Mutations in a minibinder against the phosphatase SixA

The target is SixA, a phosphohistidine phosphatase from Ilyobacter. The site of interest combines an exposed stretch of beta strand near the end of the chain with the face of a neighbouring helix.

Target sequence: MTIYLARHGEAVSLEKNPERPLSQEGKAEVEKMAHLLETMGLKVNKIMHSGKKRAEETARIFSENLCDGKTFVSKRLNPNDSVEEFFKKLKNEDKVMYVGHLPFMERLASFILTGDEKKVLIKIKTSGVLCLVESQGRWCIKWLIAPDL

Starting binder, 63 residues: MTIREISEAAQAEADRINGPVEIHESGFATTFIPTPFGEDPMEFVNKIEVGFEFAKRRREAAQ

Folding the sequences together gives this model.
Amino acid sequence: MTIYLARHGEAVSLEKNPERPLSQEGKAEVEKMAHLLETMGLKVNKIMHSGKKRAEETARIFSENLCDGKTFVSKRLNPNDSVEEFFKKLKNEDKVMYVGHLPFMERLASFILTGDEKKVLIKIKTSGVLCLVESQGRWCIKWLIAPDL
Amino acid sequence: MTIREISEAAQAEADRINGPVEIHESGFATTFIPTPFGEDPMEFVNKIEVGFEFAKRRREAAQ
């Protein structure tokens, strides 16, 4: 089973726009990531997001390039939601992408890989994508993509 | 080679050397992590931590 954990692109500040949509730079970066993933041959079966504007916009760009243009909201992808509860309810669905936020995405990755969400293991930058694969109940990282810097 | 072919080769090379392999494309760095071979969960975690640290060091050294 393969899943993809994605952090939303750069968003405008709360002071500029309370809904915090993607900034122009954030949108452009997410579009570049989506094209790179497509060129690498990535296909996803489903894309879920937190419902926050920045995550919804990121998920839509990914879905238009890697899936069928549809996205779905998950109530368990907010920045401070329980990673243990999310993992317990994780469906046995292959090639699902989850678009969310920090600290959730880094905590979730650590929880899946080690059982300890507090272990500092990896950093996920805005627009970054982490590929996790499961075999026989054991999870590992296949790859991590981040902005070049 | 295509980006897809380069990516597949990078994953195979990571597995072969049992170490991280990094490619750069379109303004992004992709770090491929070798498939875990140990049965001990702590051995697996240690490989991930070392792999990420090696990728970071290689990136910094290339600058």

All structures and effects described here come from a structural model, so they are plausible predictions that no experiment has checked.

At the start, the binder's second strand and its flanking loops form backbone hydrogen bonds along the target from Lys142 to Asp148. Its first helix lies against target Thr39 and Met40, and its second against a patch around target Leu113, Leu121 and Ile141. Each candidate carries mutations in the binder and is compared with the reference, the best design so far.

The first candidate, I33Y, is predicted to stabilize the complex. Like isoleucine, tyrosine at this loop position touches target Ile141 and makes a backbone hydrogen bond with target Lys142. The gains lie nearby, where binder Thr35 meets target Cys140 and binder Phe37 meets target Glu134, so the ring may help by settling the loop. This candidate becomes the reference.

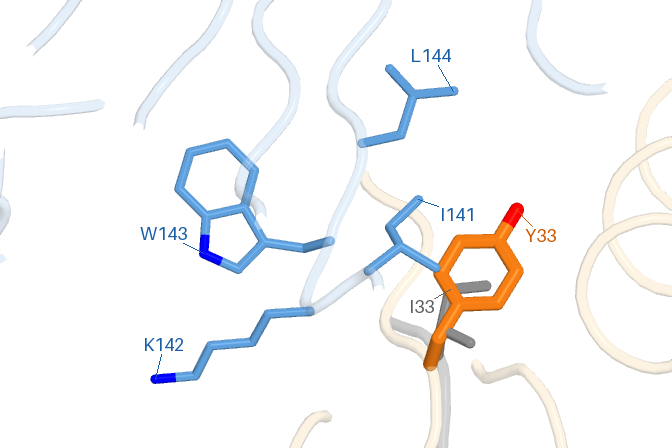
I33Y beside target Ile141, Lys142 and Trp143, with the old side chain gray, the new one orange and target residues blue. The close-ups each come from a single predicted structure, whose polar contacts are dashed; a bond that most other predictions lack is treated as absent in the text.

G27L is predicted to destabilize the complex greatly. Binder Gly27, in the loop before the second strand, forms a backbone hydrogen bond with target Asp148. With leucine, the model finds no reliable placement for the binder. Glycine takes little room and allows unusual backbone angles, and either property could matter here.

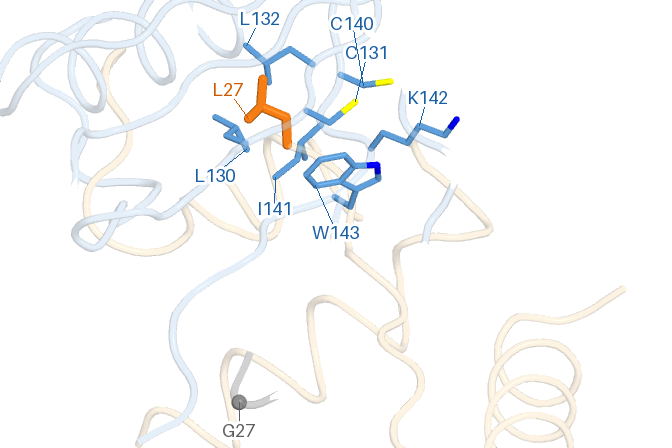
G27L laid onto the earlier pose, with target Leu130 to Leu132 and Cys140 to Trp143.

Pairing S7L with T30E brings a large predicted destabilization. In the reference, Ser7 on the binder's first helix grazes target Met40, and Thr30 on its second strand rests against target Ile145. The candidate's docking is uncertain. A charge beside that hydrophobic isoleucine could be costly, but neither mutation is tested alone.

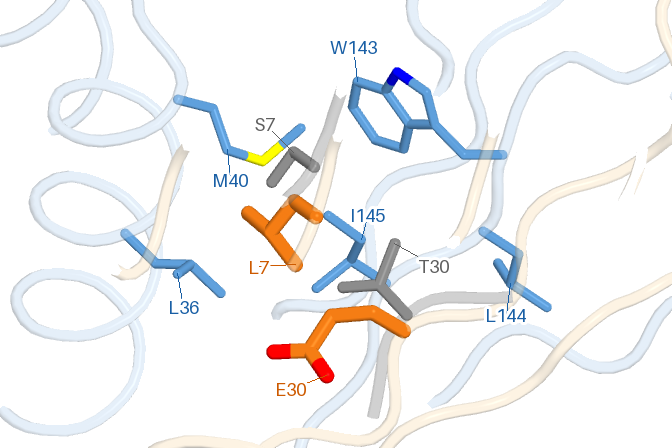
S7L and T30E with target Leu36, Met40 and Ile145.

Together, F44Y and I48L are predicted to stabilize the complex greatly. Both lie on the binder's second helix. Residue 44 leaves target Leu113, Cys140 and Ile141 for Trp143, while residue 48 leaves target Leu121 and Ile141 for Met40. Binder Tyr33 also gains target Lys142 and Trp143, and binder Glu49 loses target Leu121. These modest chemical changes appear to reseat the helix and gather aromatic rings around the tryptophan. Both are carried into the new reference.

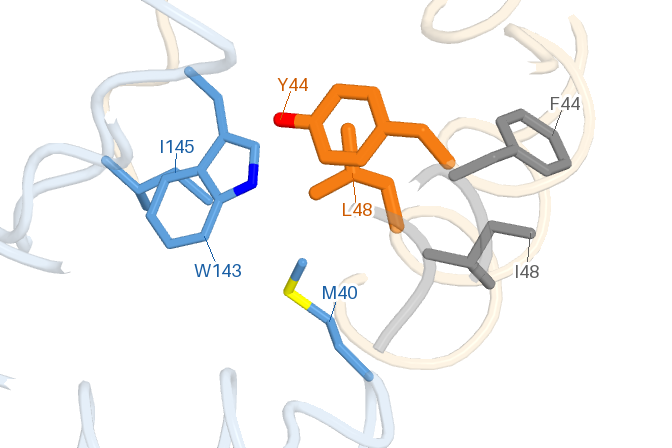
F44Y and I48L with target Met40, Trp143 and Ile145, the old binder laid onto the new pose.

The reversal Y44F strongly destabilizes the modelled complex. Phenylalanine sits against target Trp139 and Cys140 instead of Trp143, binder Tyr33 also loses that tryptophan, and binder Leu48 picks up target Leu113. Only a hydroxyl has been removed, which isolates the importance of binder Tyr44. No hydrogen bond to the target is seen for that hydroxyl, so its polarity may simply favor one seating of the ring over another.

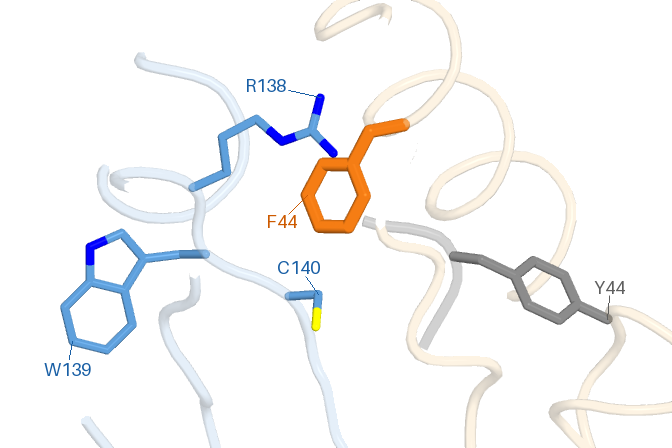
Y44F with target Arg138, Trp139 and Cys140, the old binder laid onto the new pose.

For G27W, the prediction is a much less stable complex. In the current reference, the backbone of binder Gly27 hydrogen-bonds to target Lys32 as well as Asp148. Tryptophan leaves no dependable arrangement, as might be expected if the loop cannot accommodate its bulk.

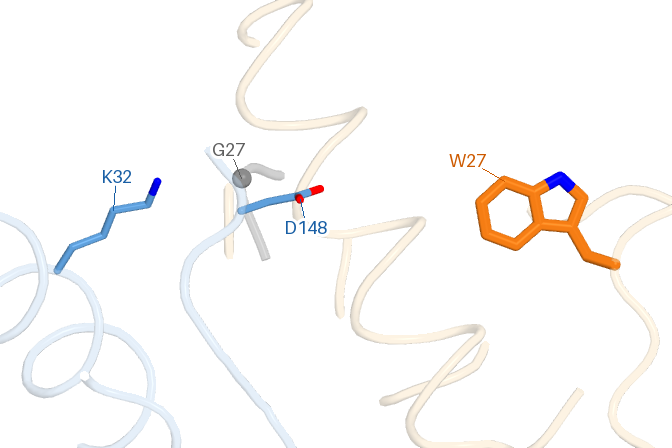
G27W laid onto the earlier pose, beside target Lys32 and Asp148.

A candidate combining H24F and Y44F is predicted to destabilize the complex severely. On the binder's first strand, Phe24 still touches target Asp148 but cannot supply histidine's hydrogen bond. Binder Phe44 again abandons target Trp143, and binder Tyr33 loses target Lys142 and Trp143. Since Y44F is very damaging alone, the cost of H24F remains unknown.

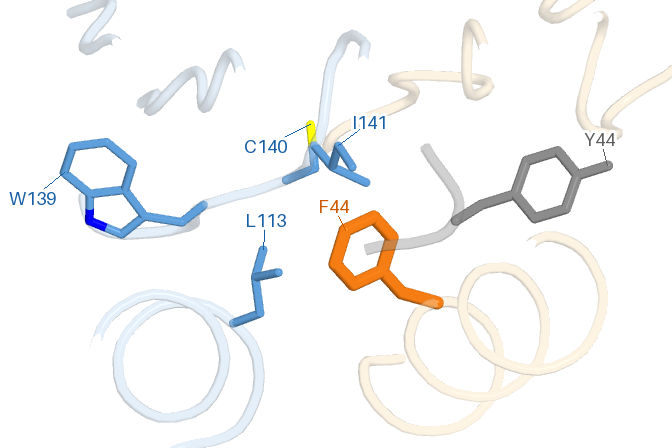
Y44F with target Leu113, Trp139 and Cys140, the old binder laid onto the new pose.

With F28Q, predicted stability falls sharply. Phe28, on the binder's second strand, fits between Lys32, Met33 and Leu36 of the target helix and Ile145 and Pro147 of the target strand. Glutamine loses target Lys32 and Pro147 while reaching Ala146, and binder Tyr33 loses target Lys142 and Trp143. A polar amide is probably a poor substitute for a ring in this largely hydrophobic pocket.

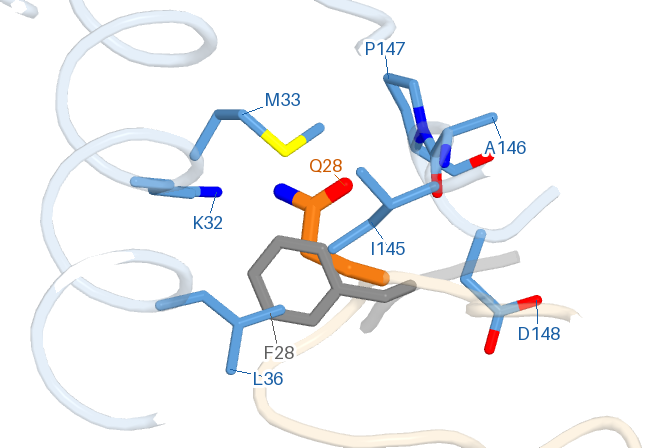
F28Q among target Lys32, Met33, Leu36, Ile145 and Pro147.

F28Y is predicted to destabilize the complex, though less than F28Q. Tyrosine keeps the ring's contacts, adds target Ala146 and hydrogen-bonds to the backbone of target Glu29, but binder Tyr33 loses target Trp143. The new bond may not repay the cost of burying a hydroxyl and disturbing the fit elsewhere.

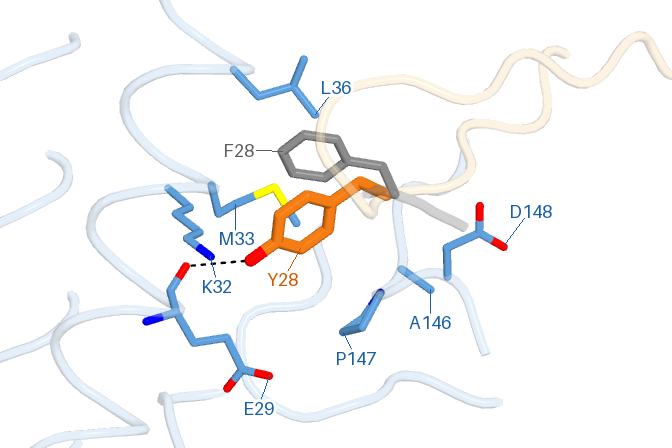
F28Y with target Glu29, Lys32, Met33, Leu36 and Pro147.

The model predicts that F54K with R58M destabilizes the complex. Both sit toward the end of the binder's second helix. Lys54 keeps phenylalanine's contact with target Thr39, and Met58 lies against target His35, which arginine only brushed. These contacts do not explain the loss or assign it to either mutation.

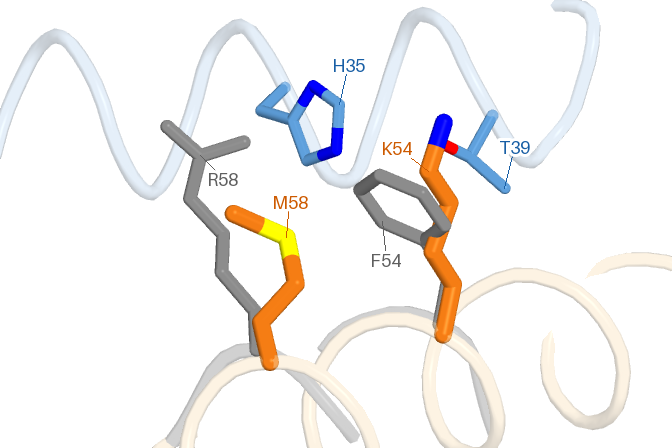
F54K and R58M with target His35 and Thr39.

F28L gives a large predicted destabilization. Leucine retains target Lys32 and Leu36 but no longer reaches Met33, Ile145 or Pro147. Hydrophobicity alone therefore seems insufficient, and spanning the target's helix and strand probably takes a broad, flat ring.

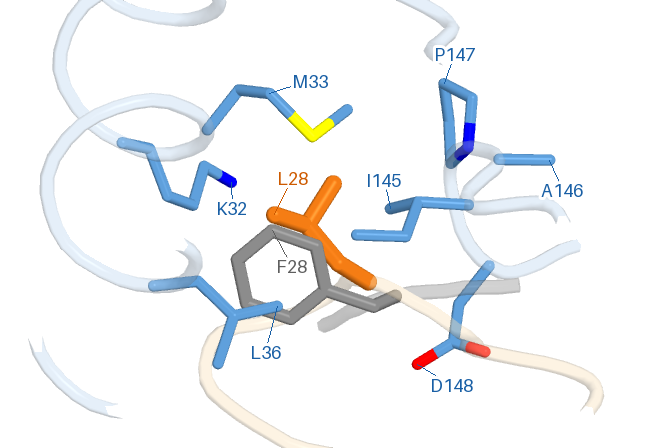
F28L with target Lys32, Met33, Leu36, Ile145 and Pro147.

G27H is predicted to leave the complex far less stable. Glycine's backbone bonds to target Lys32 and Asp148 give way to an uncertain placement of the whole binder. Aliphatic, aromatic and polar replacements now behave alike, which points to space or backbone geometry as the constraint.

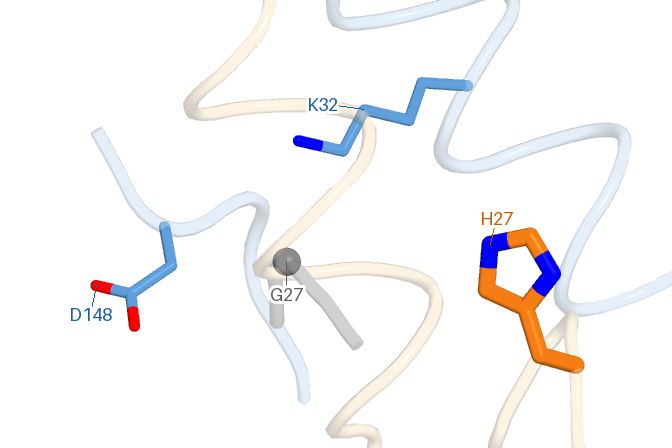
G27H laid onto the earlier pose, beside target Lys32 and Asp148.

R58Y leaves predicted stability essentially unchanged. The arginine only skims target His35, and tyrosine finds no lasting partner, although binder Leu48 gains target Leu113. There is apparently little to lose at position 58 in this design, and the reference keeps its arginine.

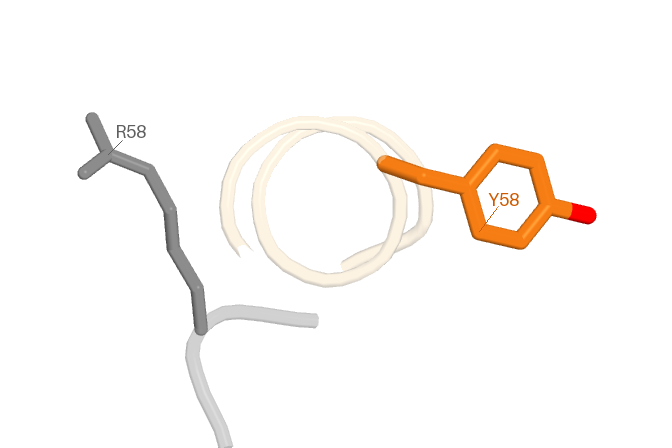
R58Y, the old binder laid onto the new pose, with no target residue close enough to draw.

Combining F28Y and Y44F is predicted to destabilize the complex greatly. The reference uses these positions to fill the pocket by target Met33 and to meet target Trp143, whereas the candidate cannot be placed with confidence. Each mutation is unfavorable alone, and there is no sign that they compensate for each other.

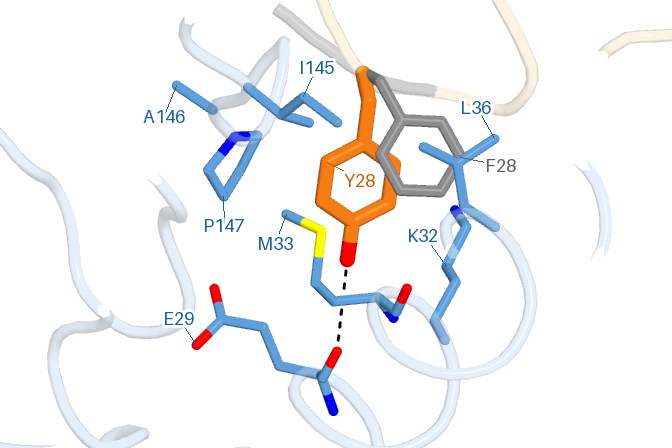
F28Y with target Glu29, Met33, Leu36 and Ile145.

F54E is predicted to stabilize the complex. Glutamate maintains the contact with target Thr39, while binder Arg58 gains a hydrogen bond to target His35 and binder Phe37 gains target Trp139. Glu54 lies about one helical turn from Arg58, so its negative charge may orient the arginine, which a lysine or phenylalanine would be less suited to do. This candidate becomes the reference.

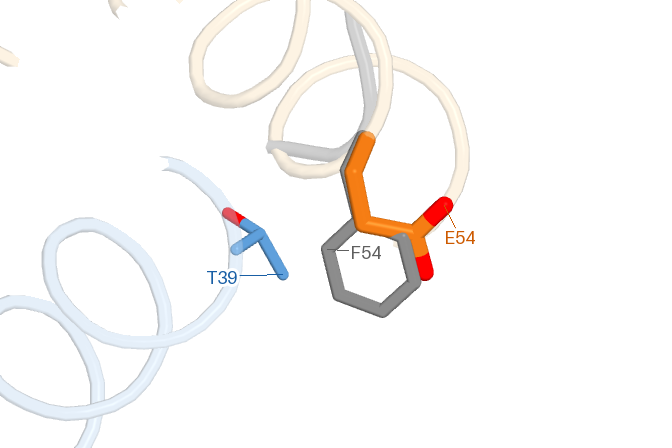
F54E beside target Thr39.

F37T together with Y44Q causes a steep drop in predicted stability. In the binder's loop, Phe37 covers target Val133 to Ser135 and Arg138 to Cys140, whereas threonine makes no persistent contact. Binder Gln44 trades target Trp143 for Cys140 and Ile141, hydrogen-bonding to the latter's backbone. The binder shifts: its Ile3 meets target Leu36, Thr39 and Met40, its Tyr33 loses target Trp143, and its Pro36 loses target Val133 and Lys142. Losing either ring could contribute.

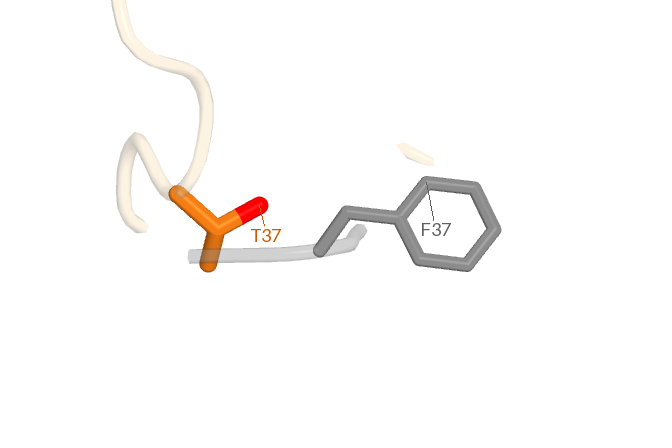
F37T, the old binder laid onto the new pose, with no target residue close enough to draw.

The best design carries I33Y, F44Y, I48L and F54E. Its interface is modelled with confidence, and its complex is predicted to be far more stable than the starting one.

Final binder: MTIREISEAAQAEADRINGPVEIHESGFATTFYPTPFGEDPMEYVNKLEVGFEEAKRRREAAQ

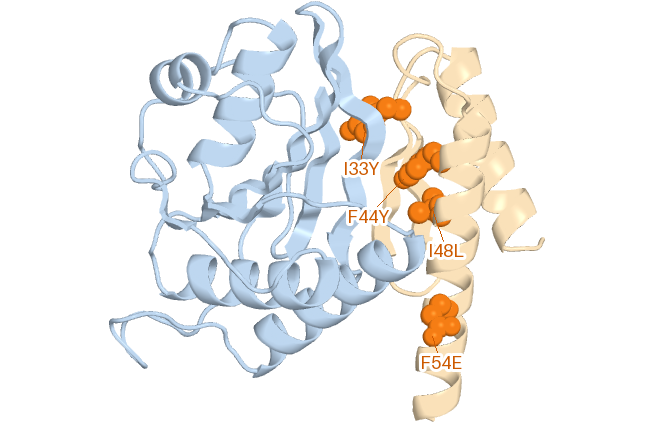
The final complex, with the target pale blue, the binder pale orange and side chains that differ from the start as orange spheres.

Against this target, the predictions favor a binder strand whose Ala29 and Thr31 pair with the backbone of target Ala146 and Leu144, preceded by glycine at 27. They favor phenylalanine at binder position 28 to bridge the target's helix and strand, and tyrosines at 33 and 44 around target Trp143. Glutamate is preferred at binder position 54, possibly because it supports Arg58 against target His35. Binder His24, Thr30, Phe37 and Leu48 also line the interface, though their separate contributions are untested. The changes to avoid, by these predictions, are bulk at 27, a smaller or more polar side chain at 28, and loss of the tyrosine at 44.